# Substitutions in a minibinder against a Brevundimonas Rap1a domain protein

The target was a Rap1a immunity protein domain-containing protein from Brevundimonas.

Target sequence: MLKTIGLAAALGVGTVLVTPVPSSAQTMNLREFVTVAERIPRNPTALLRSDFRRVKREFEGGLTAVKREEAAARSAGRAPSMCPPERLSIDPVATLRQLDAIADAGRPSMTVTDGMRQWLRSRYPCPA

Starting minibinder sequence: GELTLSMEVDYEDGVIVFVIRDAETGEIVAALIDLDEDSEAYRRRQAKNPKAVAEERVKVYEAILEFAKKEGEPEDAREALESKIARAKAILAQ

Modelled complex:
């Protein structure tokens, strides 16, 4: 009884006091993402650049957000809006061109998540 | 020759594999699972099999170093790569 109550209180207090693990925060919109990503060299030295790490983090955050949206839709009994394979092969050149076109067609405030949702729906449509 | 960089993503797990290929033949020269050494996924892999992670790092960093030498990259960038390679090789030697 006392240990269980203490654990619940400690978890509440611990949650308030725990430094949040950095989540996949979006620090740029889709237009800025494309602009930064276009300047990264298309060779392996990209792996050494800080702007590459920033772009990678934004991409991962967008992918995570889209996956959460699809999982929530599935839990609600809704049909999936995209059918990606288990393994995605990403050609950086073609992908950036597609995201650039999405940014051009969208509002200036369009997020990376919005761009990736649109990109994944277009690239991996579900069978009818 | 010329080298390209592409990505393979495991959609379920969110794990990104960076693949270095010969631009002319398309053959894979090296691959790196999880670039972000601060990620939980990387730390789990490192803890389970530090030598396998180190082998990946050596192959990738050596490929980048050879490319950087060919392209005439600055000496400090090459020295940083050599340091990364040395640390990974030290793990392999354990």
């Amino acid at each position: 009884m006392l240990k269980t109550i203490g654990l619940a209180a400690a978890l509440g207090v611990g949650t308030v006091l725990v430094t949040p693990v950095p989540s996949s925060a979006q620090t740029m919109n889709l237009r800025e993402f494309v602009t930064v990503a276009e300047r990264i060299p298309r060779n392996p030295t990209a792996l050494l650049r800080s702007d590459f790490r920033r772009v990678k983090r934004e991409f991962e955050g967008g992918l995570t957000a889209v996956k959460r949206e699809e999982a929530a839709a599935r839990s609600a009994g809704r049909a999936p809006s995209m059918c990606p394979p288990e393994r995605l092969s990403i050609d950086p050149v073609a992908t950036l061109r597609q995201l650039d076109a999405i940014a051009d067609a969208g509002r200036p405030s369009m997020t990376v998540t919005d761009g990736m949702r649109q990109w994944l729906r277009s690239r991996y449509p579900c069978p009818a | 020759g010329e080298l390209t960089l592409s990505m393979e993503v495991d959609y379920e797990d969110g794990v990104i594999v960076f693949v270095i290929r010969d631009a002319e033949t398309g053959e894979i020269v090296a691959a790196l699972i999880d670039l972000d050494e601060d990620s939980e996924a990387y730390r789990r892999r490192q803890a389970k099999n530090p030598k396998a992670v180190a082998e990946e790092r050596v192959k990738v960093y050596e490929a980048i170093l050879e490319f950087a030498k060919k392209e005439g990259e600055p000496e400090d960038a090459r020295e940083a790569l050599e340091s990364k390679i040395a640390r990974a090789k030290a793990i392999l030697a354990q």

All structures and binding effects were computed, not measured.

## Trial 1: G14R

The predicted outcome of G14R, in the binder's second strand, was weaker binding than the starting design, which served as the baseline. Gly14 had only grazed target Lys67. Arginine lay against target Thr64 and hydrogen-bonded to it, but also brought its positive charge near Lys67. That lysine formed a salt bridge with binder Glu12 and lost its hydrogen bonds to the backbone of binder Tyr11 and Glu12, an exchange that may have cost more than it returned.

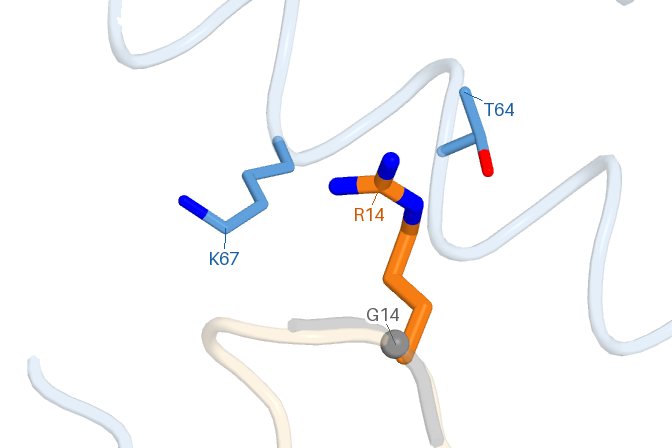
G14R near target Thr64 and Lys67, with the old residue in gray, the new one in orange and target residues in blue. The close-ups each come from a single predicted structure, whose polar contacts are dashed; the discussion ignores those that don't recur across predictions.

## Trial 2: E8H

With E8H in the first strand, predicted binding appeared diminished. Glu8 had both rested against target Ser89 and hydrogen-bonded to it. Histidine kept the contact without the bond, and binder Val9 lost its packing against target Ile90. The stiffer ring was perhaps less able than glutamate to meet the serine hydroxyl at a useful angle.

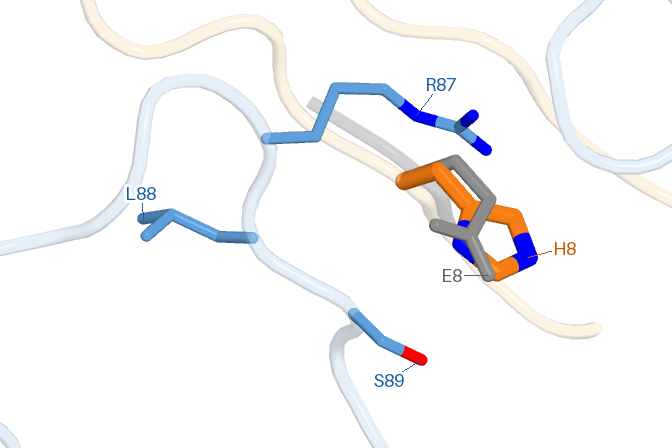
E8H beside target Arg87, Leu88 and Ser89, with the old binder laid onto the new pose.

## Trial 3: T4F

The T4F substitution, also in the first strand, seemed to hurt predicted binding badly. Thr4 had only skimmed target Arg42 and Pro44. Phenylalanine still made just a glancing contact with Arg42, while binder Phe67 picked up packing against target Pro44. These small shifts did not explain so large a loss.

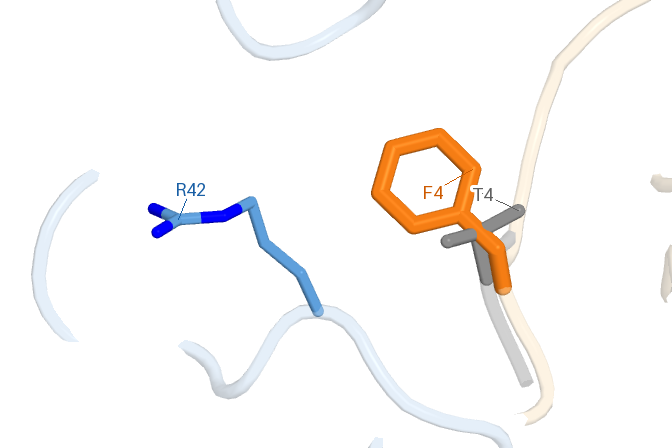
T4F next to target Arg42.

## Trial 4: I64Y

For I64Y, in the binder's second helix, the computed outcome was a large loss of binding. Ile64 had nestled against target Pro44, Thr45, Leu47 and Leu48, a mostly hydrophobic patch. With tyrosine, the binder could not be placed reliably on the target. A long, rigid side chain with a polar tip may have been too much for that space.

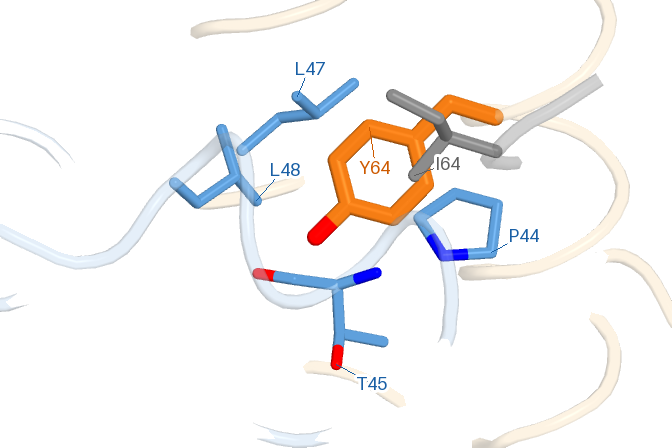
I64Y among target Pro44, Thr45, Leu47 and Leu48.

## Trial 5: L5M

In the presence of L5M, in the first strand, modelled binding appeared sharply diminished. Leu5 had packed against target Leu47 and Phe52, whereas the variant gave no trustworthy bound arrangement. Methionine is also hydrophobic, but unbranched and more flexible, so leucine's shape probably mattered here.

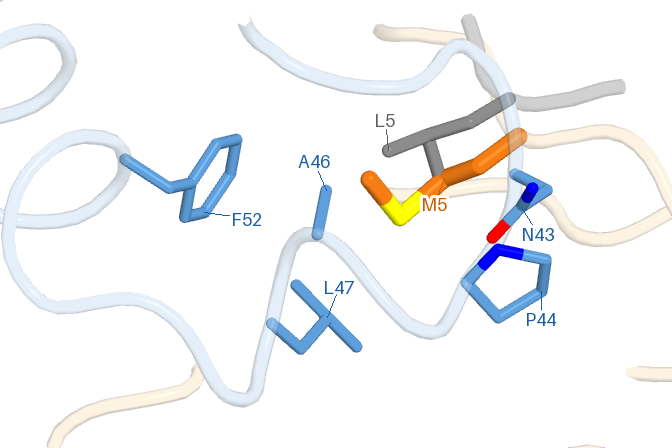
L5M with target residues including Pro44, Leu47 and Phe52.

## Trial 6: Y11R

The Y11R substitution, in the loop after the first strand, seemed to do great harm to predicted binding. Tyr11 had lain against target Leu63, Lys67, Pro84 and Leu88, while its backbone hydrogen-bonded to Lys67 and to the backbone of target Glu86. Arginine left the binder's position uncertain. A positive charge would plausibly sit poorly among nonpolar side chains and beside a lysine.

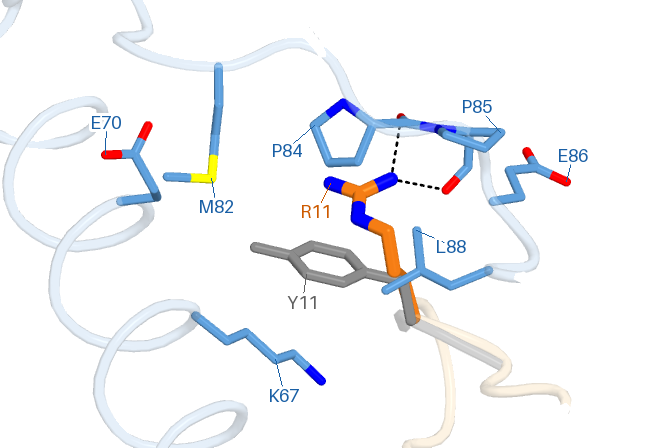
Y11R with target residues including Lys67, Glu70, Pro84 and Leu88.

## Trial 7: Y11D

The predicted outcome of Y11D, at the same loop position, was a severe loss of binding. No dependable complex emerged. Aspartate is short and costly to remove from water, and it offers little surface to replace the ring against target Leu63, Pro84 and Leu88. Since either charge did badly, lost packing was a likelier cause than the sign of the charge.

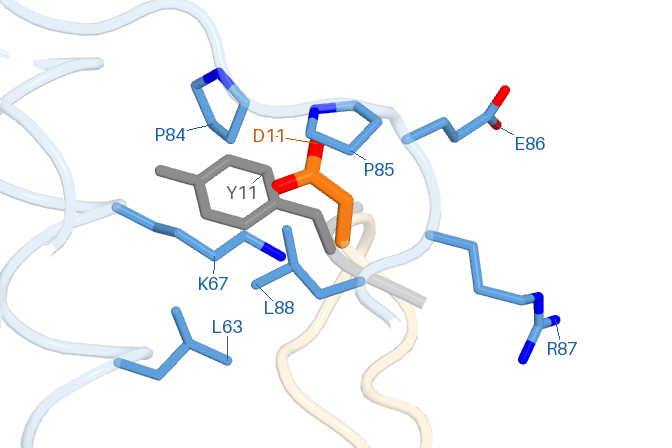
Y11D with target residues including Leu63, Lys67, Pro84 and Leu88.

## Trial 8: I64L

With I64L in the second helix, computed binding appeared greatly reduced. Isoleucine's fit against target Pro44, Thr45, Leu47 and Leu48 gave way to a complex too uncertain to interpret. Leucine is the same size but branches one carbon farther from the backbone, which suggested that this patch was sensitive to exact shape.

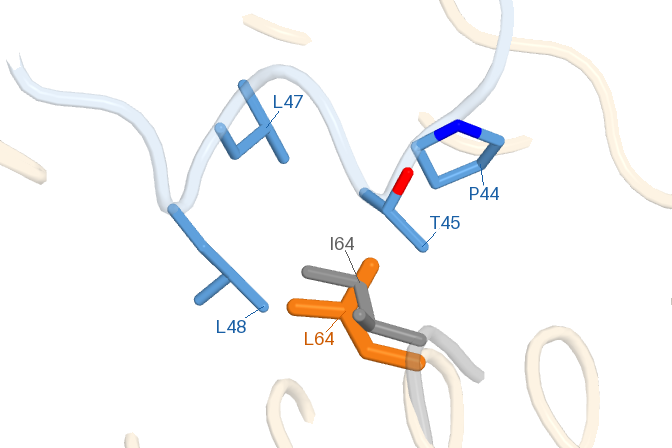
I64L beside target Pro44, Thr45, Leu47 and Leu48.

## Trial 9: F18Y

The F18Y substitution, in the second strand, seemed to hurt modelled binding. Phe18 had packed against target Leu47, Phe52 and Lys56. Tyrosine stayed against Phe52 and Lys56 and hydrogen-bonded to target Glu60, but no longer engaged Leu47. The new bond, which would have to compete with water, apparently did not repay the lost hydrophobic contact.

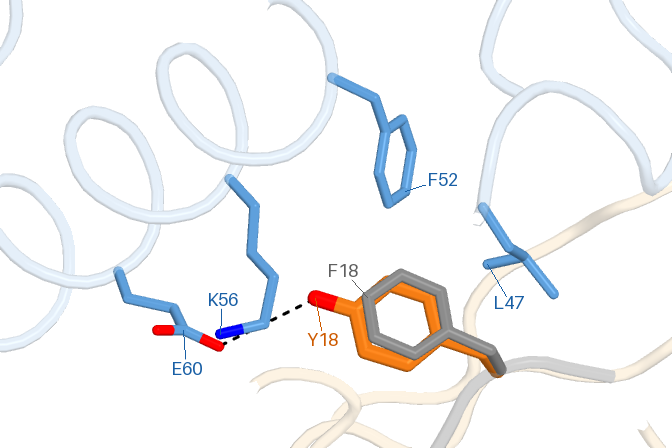
F18Y near target Leu47, Phe52, Lys56 and Glu60, with the old binder laid onto the new pose.

## Trial 10: F18M

For F18M, at the same strand position, the predicted outcome was essentially no change in binding, so the baseline kept Phe18. Methionine held on to target Leu47 and Lys56 while giving up Phe52, and binder Phe67 gained contact with target Pro44. An aromatic ring thus seemed dispensable, perhaps provided the side chain still reached Leu47.

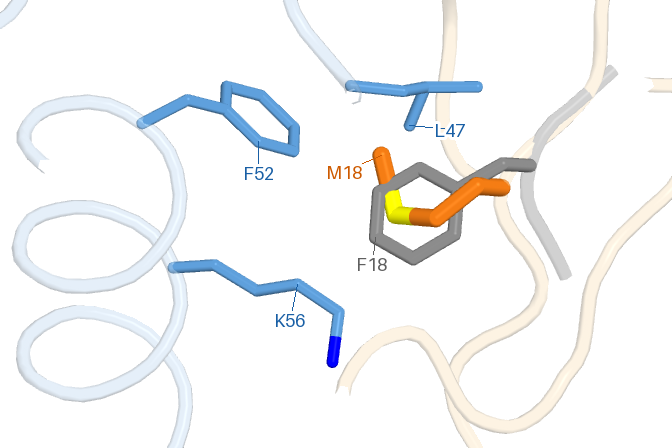
F18M beside target Leu47, Phe52 and Lys56.

## Trial 11: D36E

In the presence of the loop substitution D36E, predicted binding appeared unaffected, and the baseline stayed as it was. Asp36 had brushed target Lys56, and the longer glutamate brushed target Arg57 too. Neither acid formed a salt bridge, which probably explained why the extra reach made little difference.

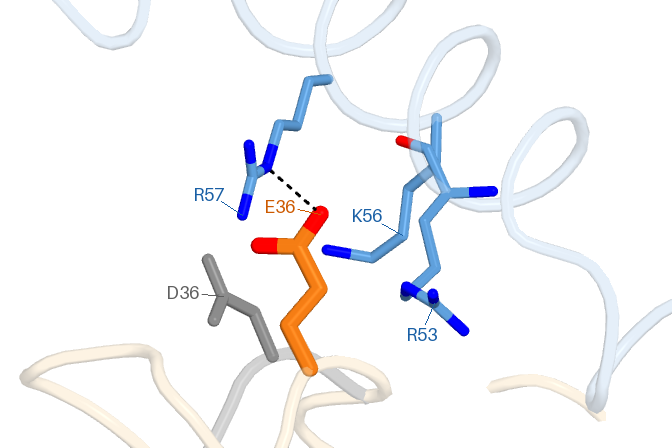
D36E near target Arg53, Lys56 and Arg57.

## Trial 12: Y11F

The Y11F substitution, which removed only the loop tyrosine's hydroxyl, seemed to hurt computed binding severely. Phenylalanine preserved the backbone hydrogen bonds and the packing against target Leu63 and Pro84, but its ring no longer lay against Lys67 or Leu88. Binder Val9 gained contact with target Leu63, and binder Asp10 was no longer close to the like-charged target Glu86. The hydroxyl had shown no hydrogen bond to the target, so it may instead have helped seat the ring, though the contacts only partly accounted for the size of the loss.

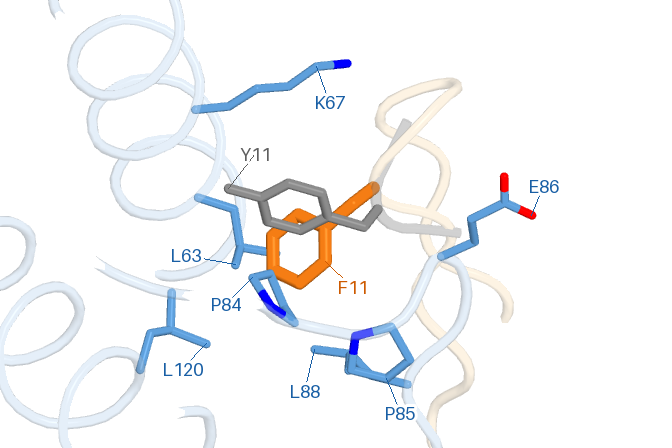
Y11F with target residues including Leu63, Lys67, Pro84, Glu86 and Leu88.

## Trial 13: I64F

The modelled outcome of I64F, in the second helix, was a steep drop in binding. The variant had no reliable placement, so its contacts could not be compared with those of isoleucine at target Pro44, Thr45, Leu47 and Leu48. With tyrosine, leucine and phenylalanine all faring poorly, the patch appeared to favor isoleucine's branching close to the backbone.

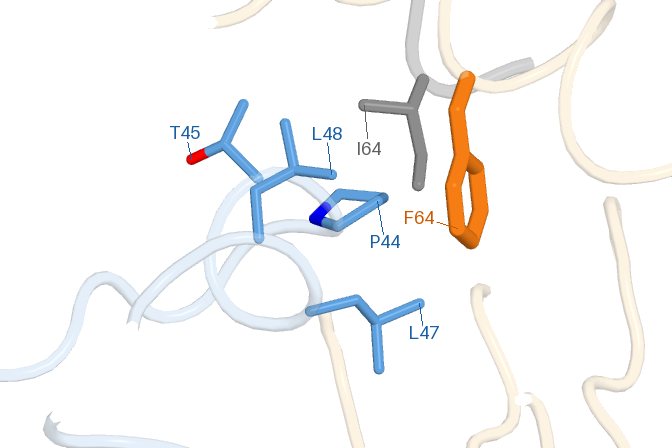
I64F near target Pro44, Thr45, Leu47 and Leu48, with the variant laid onto the earlier design's pose.

## Trial 14: F18L

With F18L in the second strand, predicted binding appeared diminished. Leucine retained phenylalanine's contacts with target Phe52 and Lys56 but not with Leu47. This strengthened the case for Leu47 as the important partner: tyrosine and leucine both lost it and did worse, whereas methionine kept it and matched the baseline.

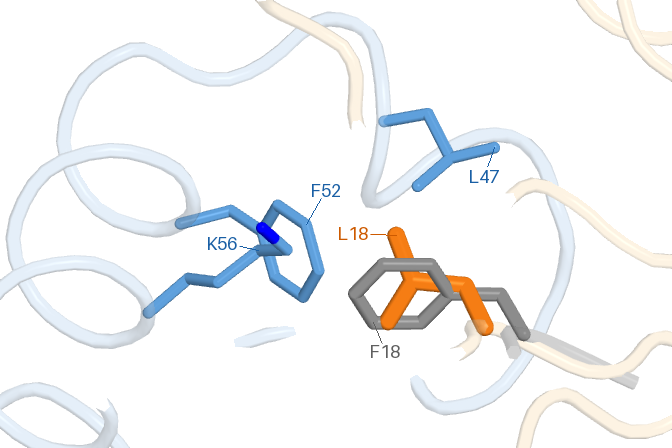
F18L beside target Leu47, Phe52 and Lys56.

## Trial 15: L35K

The L35K substitution, in a binder loop, seemed to do little to computed binding, leaving the starting design as the baseline. Leu35 had packed against target Leu47, Phe52 and Lys56. Lysine kept only Leu47 and came near the positive charge of target Arg53, while binder Leu5 gained contact with target Asn43. Lysine's carbon stem may have preserved the most useful part of the packing.

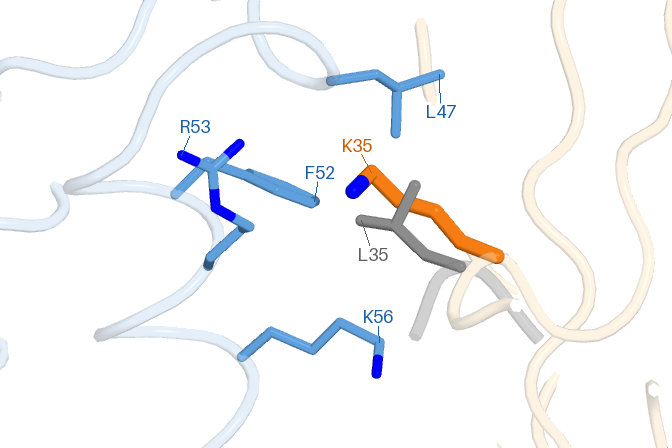
L35K near target Leu47, Phe52, Arg53 and Lys56.

## Trial 16: L35Y

For L35Y, at the same loop position, the predicted outcome was improved binding, and this variant became the baseline. Tyrosine kept leucine's contacts with target Leu47, Phe52 and Lys56, added packing against Arg53, and hydrogen-bonded to the backbone of Leu47. The gain likely came from adding a polar bond without surrendering hydrophobic contact. A flat ring is also well suited to lying along lysine and arginine side chains.

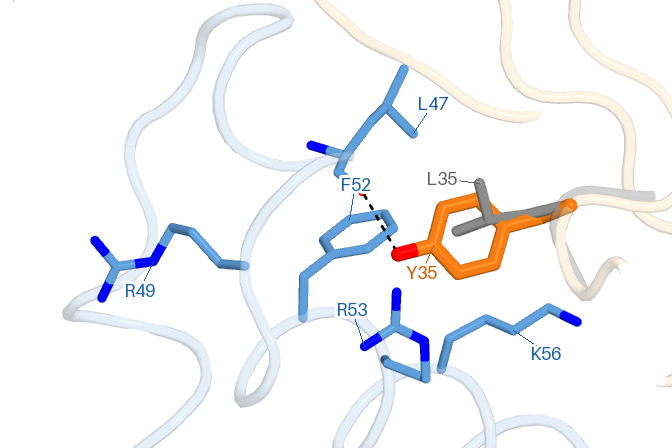
L35Y among target Leu47, Arg49, Phe52, Arg53 and Lys56.

## Trial 17: F67V

With F67V added to the second helix of the Tyr35 baseline, predicted binding appeared greatly enhanced, and the substitution was kept. Phe67 had rested against target Asn43 and Thr45. Valine maintained those contacts and also packed against Pro44, perhaps because a compact side chain let the helix settle more comfortably. The Pro44 contact alone was unlikely to be the whole reason, since Phe67 had also made it in the T4F and F18M variants, neither of which improved.

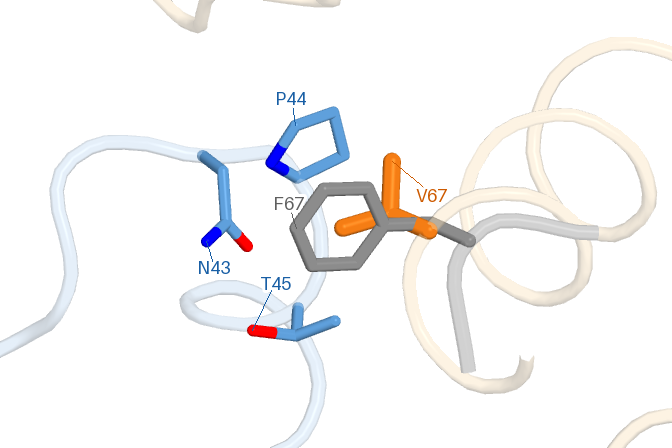
F67V beside target Asn43, Pro44 and Thr45.

## The design with L35Y and F67V

The best design carried L35Y and F67V. It was predicted to bind far better than the starting minibinder, and its interface was modelled with confidence.

Final sequence: GELTLSMEVDYEDGVIVFVIRDAETGEIVAALIDYDEDSEAYRRRQAKNPKAVAEERVKVYEAILEVAKKEGEPEDAREALESKIARAKAILAQ

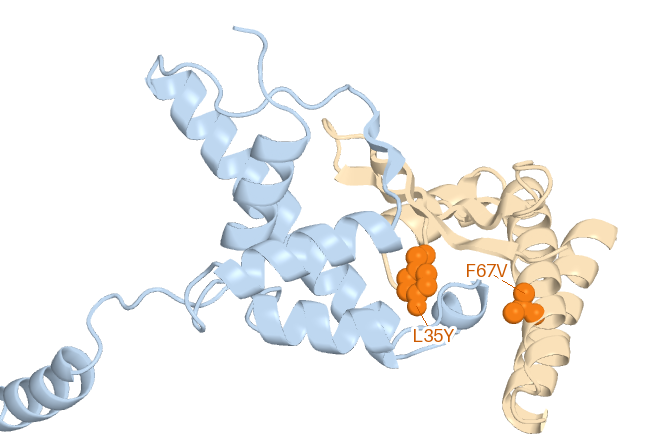
The whole final complex, with the target in pale blue, the binder in pale orange and the side chains from L35Y and F67V as orange spheres.

## What the predictions favored for this target

The modelled interface rested on strand pairing and closely fitted hydrophobic side chains. The backbones of binder Met7 and Val9 paired with target Ile90 and Leu88. Alongside them, the predictions favored glutamate at binder position 8, hydrogen-bonded to target Ser89, and tyrosine at position 11, set against target Leu63, Lys67, Pro84 and Leu88.

Around target Pro44, Leu47 and Phe52, they favored a binder with leucine at position 5, isoleucine at 64 and a compact valine at 67. Position 18 did best with a nonpolar side chain that reached target Leu47, either phenylalanine or methionine. Position 35 tolerated lysine but preferred tyrosine, which supplied both packing and a hydrogen bond, while position 36 accepted either acidic residue.

The predictions argued against charged side chains at binder position 11, arginine at 14, phenylalanine at 4 and aromatic rings at 64. They also disfavored gaining a hydrogen bond at the expense of existing contacts. Chemical similarity offered little protection at closely fitted sites, where L5M, Y11F and I64L each brought a large predicted loss.